# Editing a minibinder against a DUF1722 domain-containing protein

The starting design is a 67-residue minibinder that lays helices 1 and 3 against a mostly helical patch of its target, a DUF1722 domain-containing protein from Desulfovibrionaceae.

Target sequence: MSETIKIGVSACVLGEKVRYDGSHERDLYLTETLAKYVEFIPFCPEIACGMSVPREKVRQIDCGGKIKLIGQDSGEDWSDRMDRWCTKVLPGLESEKLSGFVFRSRSPSCALRQSTIFSTTGKPPKKGPGFFASRAIKMFPLFPVEASERLHNPLLRENFIRRVFVFSRWQRLESKGKKIGELVDFHNRHKMIIRSHDLRGYRQLGKLFGESSVFNNEEIFDAYSSLLFKSLSLKATPKKNAEVLKHALRFIQKDLPKDDSSELLGMINAYKSGRIPLLVPITIINHYARKLDQSYLRQQYFLNPHPSELKLLNHV

Starting binder: MLKLVYKLVKALEKGDLKEAEKLIKQLEIILDKLYHSDDPKDRETYKTFRIVLIQLKEQYNQIKEEQ

Folding the sequences together gives this model.
Amino acid sequence: MSETIKIGVSACVLGEKVRYDGSHERDLYLTETLAKYVEFIPFCPEIACGMSVPREKVRQIDCGGKIKLIGQDSGEDWSDRMDRWCTKVLPGLESEKLSGFVFRSRSPSCALRQSTIFSTTGKPPKKGPGFFASRAIKMFPLFPVEASERLHNPLLRENFIRRVFVFSRWQRLESKGKKIGELVDFHNRHKMIIRSHDLRGYRQLGKLFGESSVFNNEEIFDAYSSLLFKSLSLKATPKKNAEVLKHALRFIQKDLPKDDSSELLGMINAYKSGRIPLLVPITIINHYARKLDQSYLRQQYFLNPHPSELKLLNHV
Amino acid sequence: MLKLVYKLVKALEKGDLKEAEKLIKQLEIILDKLYHSDDPKDRETYKTFRIVLIQLKEQYNQIKEEQ
């Protein structure tokens, strides 16, 4: 199906030999696990804007407030060429239906946060996004993004996967037109996910539907997506996940023996303290939601993710 | 079934590998019975708790390797 999730990625972490010295930084999680469930769209902005392999290193230099991309040995200024390439390519990311980006650490073009930015004035260097990455983030502030190195942290990996799948479902919702009934259905199926990231944002999202008579559909969709993806940029921690699971338990506990309810609460607390994986309490709650035909819980992507998403979340 | 799973979770929290191994074996016997049952409800319960047991056995193995 053409419904495979597409993720933009720095080409060298997929094993392409495109670094300045002809090497790569193949990331085994990306190439052996994530690749089974997503389609990678590789980018190497430095080659795409005209640089060779091998090549001199480039660096970012802050020249009186304007950051330039400069050849380290020659002083050659690549800024305009890189800007032109970014301007040509970045608008197409929405039409390509990319649902996220994975950046390489410490690249002067592709780093999410850890590129060194030098100064012409002798001031100490600072850290920031790479030349391409900074423009991508600015143009698409709602895109799920992560550094490849950070995806080795189970919590950050879990959060990134969830954000990508929500963003993909959002893209599909928008492709059907901007119909309020579809947005309400989308919201109802994502309530627990949203709560697990940001309870305050969850409440704000609910208020938008009470204000629907003031705004047209386009305006409501814009406001919803902005709040949604801002909320999802906050981490769903074990503490927050445990609170969402306790909330879910309240929907079924009247239909459970008292001991069963208490034992399930004990398992939620074991998860919260890091003693068992999240999948254990989720699977059991989902089991009882199905047995009891509990409609709210059965609708929730938090409990019933897409099969591919579930397999990716299996490891945290 | 749930009671045994809960006891296994508690054994793992305490690092009590002897008790955990005993409970794993008990759960495997119950799951085998559910797998061979003609009742659709038992097969659904099997599918759920097979996943749960796999996850808890992985935790058991991690604790065992750390000792």

On binder helix 1, L2 nestles among target D260, M267, I284 and Y288. Binder V5 and Y6 also cover target M267, while K3 forms a salt bridge with target E263. On helix 3, T48 hydrogen-bonds to target H287 and R290, and I51, V52, Q55 and L56 follow a largely nonpolar strip from target I276 to I284.

All structures and binding outcomes here are computational estimates, and none has been measured. Each variant is compared with the baseline, the best design so far.

## 1. K3H

Q: What happens when K3H puts a histidine near the start of binder helix 1?

A: The variant is predicted to bind better. The lysine's salt bridge with target E263 gives way to a hydrogen bond and packing against the same residue. A compact polar ring may fit this glutamate better than a long, flexible chain does. K3H joins the baseline.

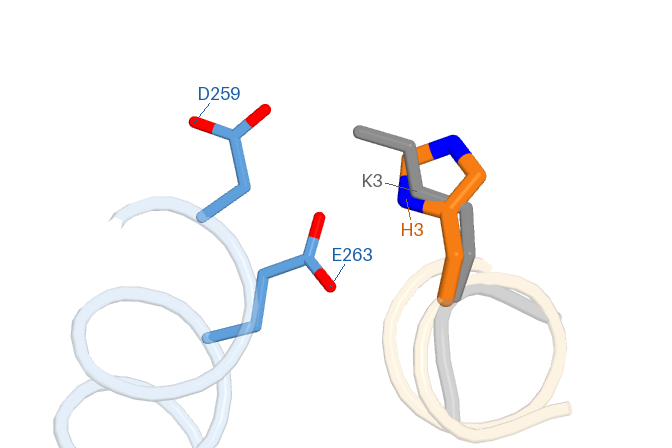
K3H beside target D259 and E263, with the old side chain gray, the new one orange and target residues blue. Throughout, dashed lines are the polar contacts of just the one model drawn; the text follows the consensus of the predictions, so the two can differ.

## 2. H3K+V52L

Q: How does H3K+V52L fare, restoring the lysine and enlarging a side chain on helix 3?

A: Predicted affinity falls sharply. Binder K3 finds no lasting partner, and L52 meets target L279, V280 and T283, where valine met T283 and I284. The binder shifts, and its L2 and V5 leave target M267. The larger leucine may displace it, though losing the histidine probably costs something too. Neither edit is kept.

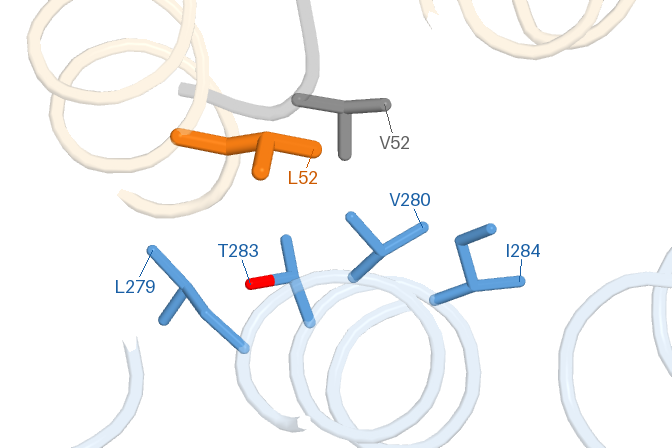
V52L with target L279, V280, T283 and I284.

## 3. I51S+L56V

Q: What follows from shortening two helix 3 side chains with I51S+L56V?

A: This variant is predicted to bind worse. Binder I51 rested against target L279 and T283, whereas serine only grazes T283. V56 settles against target V280, which leucine merely brushed. Lost nonpolar cover at position 51 is a plausible cause, but the two effects cannot be separated. The baseline stands.

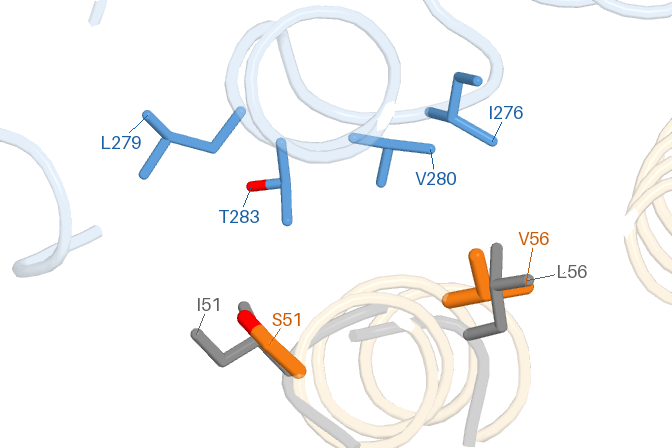
I51S+L56V with target I276, L279, V280 and T283.

## 4. E44D

Q: Does E44D, a shorter acidic residue on helix 3, make a difference?

A: Predicted affinity stays about the same. Binder E44 skims target H287 and R290, while D44 forms a salt bridge with R290. The attraction may be offset by the cost of drawing both charges out of water. The baseline retains E44.

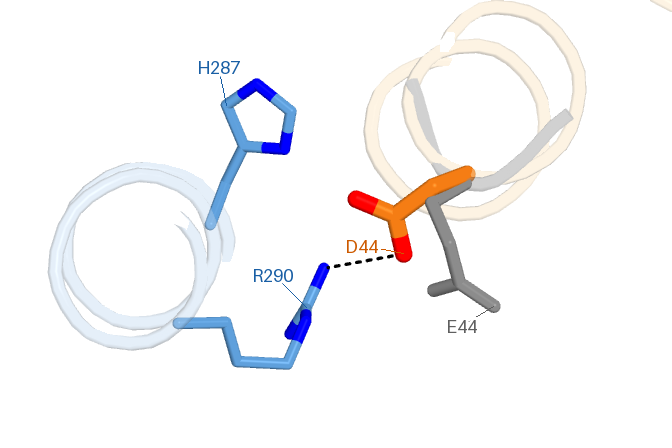
E44D near target H287 and R290.

## 5. L2I+Y6K

Q: What does L2I+Y6K do on helix 1?

A: The design is predicted to bind far worse. It cannot be placed reliably on the target, so its new contacts are unknown. In the baseline, binder L2 and Y6 both lie against target M267. Altered branching at one position and a charged chain replacing the ring at the other could each disturb that packing. Both edits are dropped.

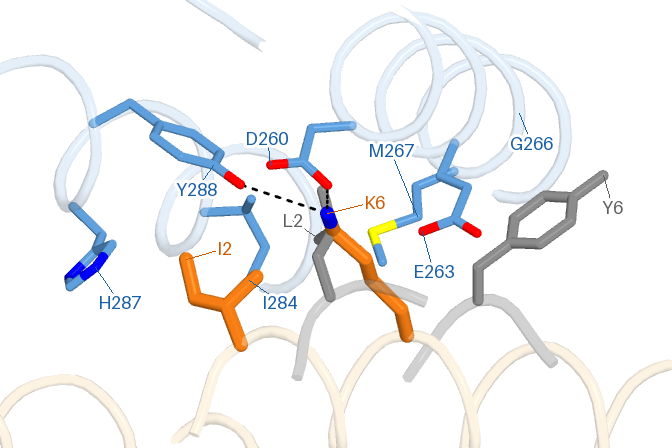
L2I+Y6K with target residues including D260, E263, M267 and I284.

## 6. E13D+L56V

Q: How does E13D+L56V compare, trimming a side chain on each contacting helix?

A: Predicted affinity falls. Binder D13 keeps the packing against target R275 and adds a salt bridge to it. V56 only brushes target V280, losing leucine's light touch on I276. Both variants containing L56V fare worse, which casts suspicion on that edit without isolating it. The baseline is unchanged.

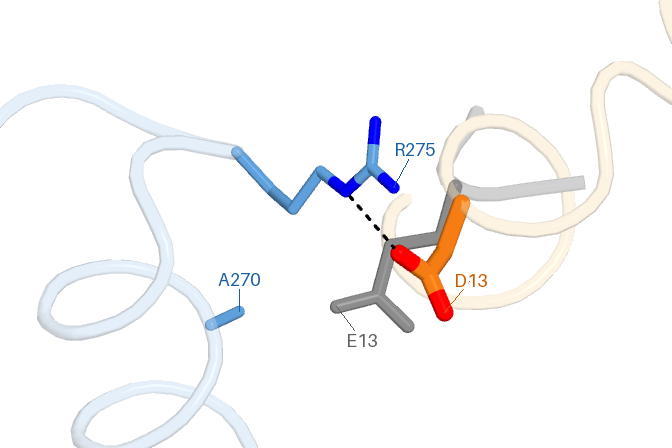
E13D beside target A270 and R275.

## 7. L2S

Q: What is the effect of L2S, a small polar residue at the start of helix 1?

A: Predicted affinity drops steeply. Serine hydrogen-bonds to target Y288 but gives up leucine's packing against D260, M267 and I284. Binder F49 and V52 also lose contact with target I284. This single edit suggests that the site needs nonpolar bulk, which a hydrogen bond cannot replace. L2 stays.

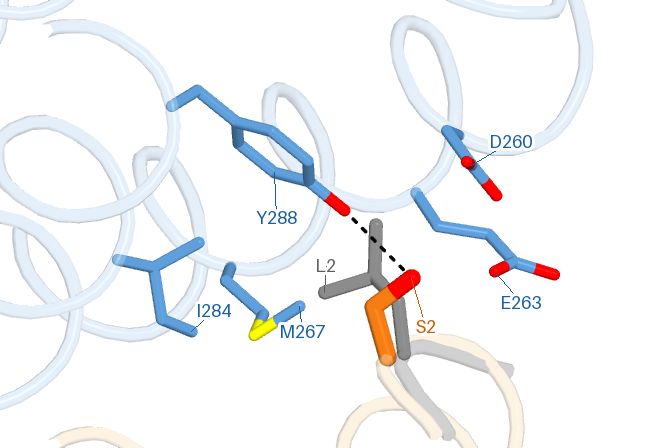
L2S among target D260, E263, M267, I284 and Y288.

## 8. L2K+V52N

Q: What if L2K+V52N places a charge on helix 1 and an amide on helix 3?

A: The variant is predicted to bind much worse, and no dependable arrangement of the complex emerges. In the baseline, binder L2 and V52 both press against target I284. Burying polar groups there is probably costly, although neither edit's share is known. The variant is set aside.

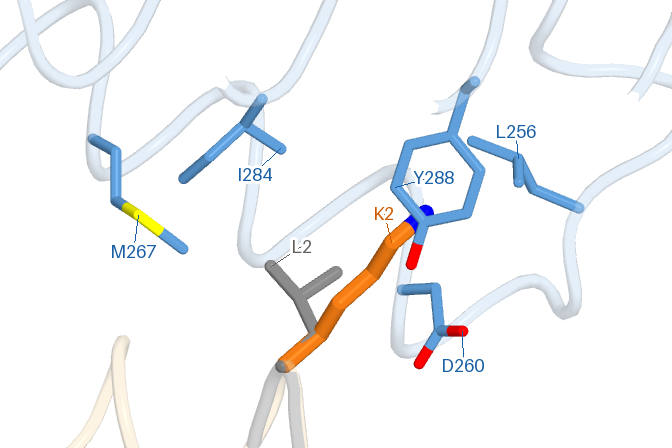
L2K, laid onto the baseline's pose, with target L256, D260, M267, I284 and Y288.

## 9. V5A

Q: How does the binder respond to V5A, a smaller side chain on helix 1?

A: It is predicted to bind about as well as before. Valine leans on target M267, which alanine scarcely reaches. Meanwhile binder Y6 gains contact with target G266, and binder Q55 with target V280. Either the valine contributes little or these adjustments compensate. The baseline keeps V5.

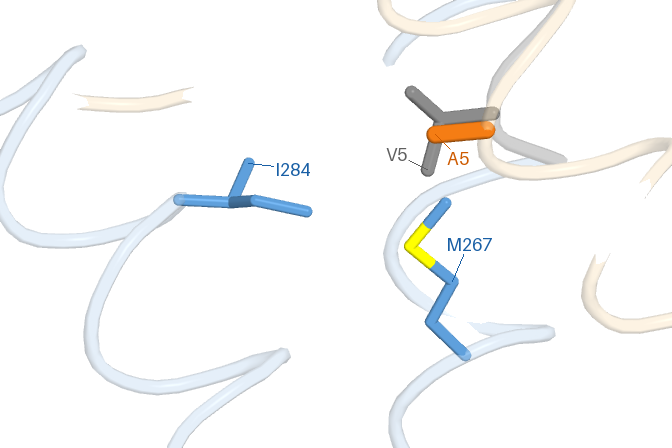
V5A next to target M267 and I284.

## 10. V5Y+V52M

Q: What comes of enlarging a valine on each contacting helix with V5Y+V52M?

A: Predicted affinity falls a long way. Despite its size, binder Y5 makes only glancing contact with target M267. M52 keeps valine's partners, target T283 and I284, and adds V280, but binder T48 loses its hold on target T283 and H287. Extra bulk at either position may prevent helix 3 from seating closely. Neither edit carries forward.

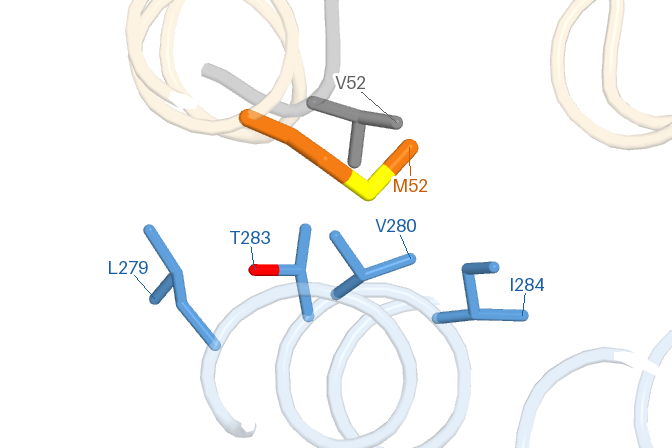
V52M against target L279, V280, T283 and I284.

## 11. L2N+H3R

Q: How do the neighbouring helix 1 edits L2N+H3R turn out?

A: The design is predicted to bind far worse. Its placement is too uncertain to describe new contacts. The edits replace both the leucine lying against target M267 and I284 and the histidine bonded to target E263. The result fits the apparent need for a nonpolar residue at binder position 2, though arginine may contribute. The baseline holds.

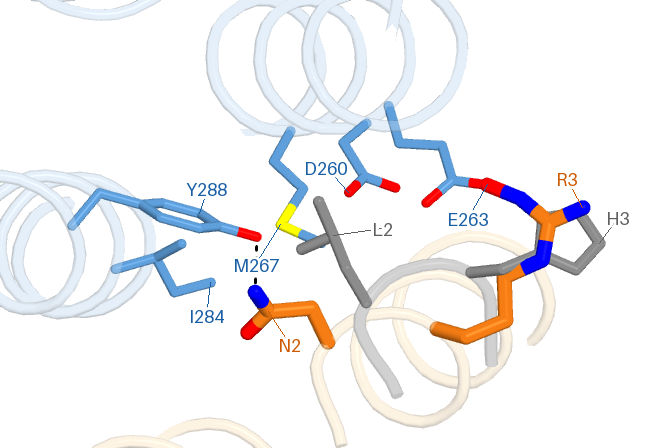
L2N+H3R with target D260, E263, M267, I284 and Y288.

## 12. Y6F

Q: What happens when Y6F removes a hydroxyl group from helix 1?

A: Predicted affinity falls sharply. Like tyrosine, binder F6 contacts target E263 and M267, and it also reaches D260 and L264. Binder H3, however, stops packing against target E263. The ring may settle differently and disturb its neighbour, but the contacts do not explain so large a loss. Y6 is retained.

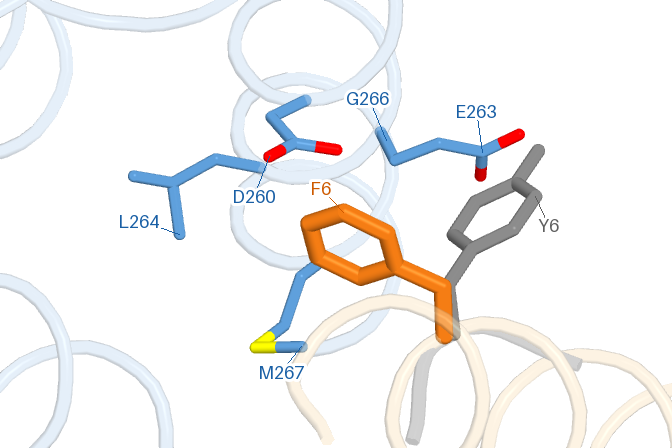
Y6F among target D260, E263, L264, G266 and M267.

## 13. Q59I

Q: What does Q59I, a nonpolar replacement late in helix 3, do?

A: Predicted affinity is essentially unchanged. Binder Q59 hydrogen-bonds to the backbone of target R275, whereas isoleucine rests against I276 in the same loop. The exchange appears to be roughly even, and the edit is not adopted.

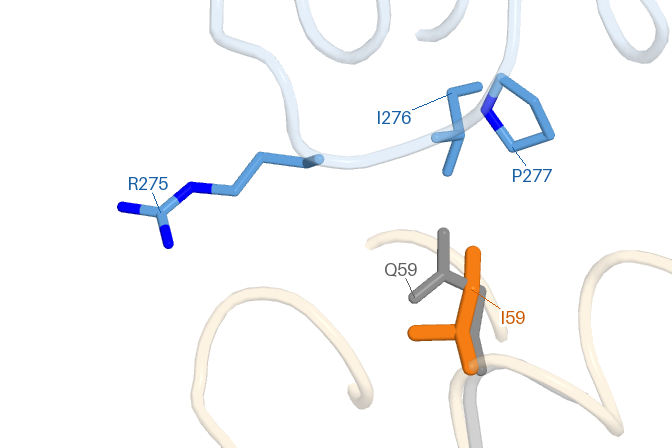
Q59I beside target R275, I276 and P277.

## 14. E44D+Q59V

Q: How does E44D+Q59V fare, changing both ends of helix 3's contact surface?

A: Predicted affinity rises. Binder D44 again forms the salt bridge with target R290 that glutamate lacked. V59 gives up the backbone hydrogen bond and sits lightly against target R275, I276 and P277, while binder L2 regains contact with target Y288. Since E44D alone changes little, valine seems to matter, by itself or together with aspartate. Its faint contacts do not show why. Both edits enter the baseline.

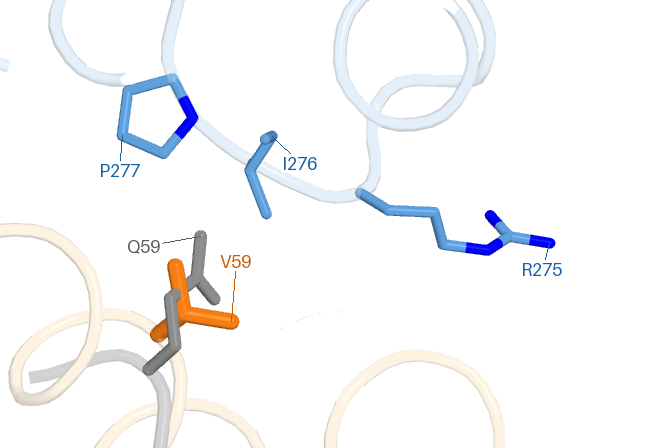
Q59V beside target R275, I276 and P277.

## The resulting design

The best design carries K3H+E44D+Q59V. It is predicted to bind far better than the start, and its interface is modelled with confidence.

Final binder: MLHLVYKLVKALEKGDLKEAEKLIKQLEIILDKLYHSDDPKDRDTYKTFRIVLIQLKEVYNQIKEEQ

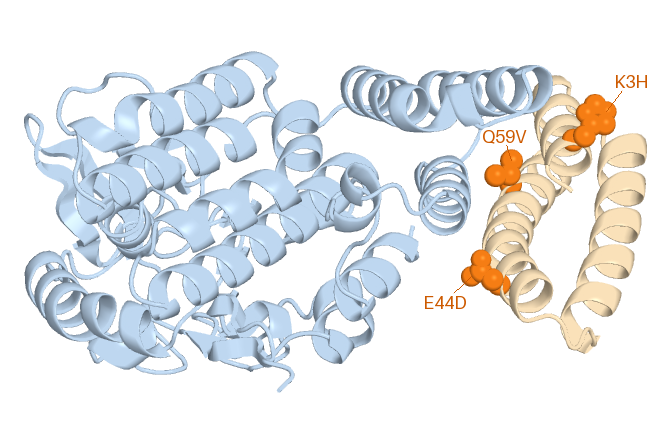
The whole final complex, with the target pale blue, the binder pale orange and the side chains that differ from the start as orange spheres.

## What this target wants from a binder

On binder helix 1, the predictions favor leucine at position 2 against target M267 and I284, histidine at 3 beside target E263, and tyrosine at 6 spanning E263 and M267. Position 5 tolerates alanine.

On helix 3, they favor keeping nonpolar I51, V52 and L56 along the target's hydrophobic strip, though this evidence comes from paired edits. Binder T48, never edited, supplies hydrogen bonds to target H287 and R290. At the edges, the preferred pairing is aspartate at binder position 44 with valine at 59.

The predictions argue against polar residues at binder position 2, phenylalanine at 6 and, less certainly, larger or polar residues at 52 and smaller ones at 51 and 56. They favor preserving the close nonpolar fit over adding a salt bridge or hydrogen bond for its own sake.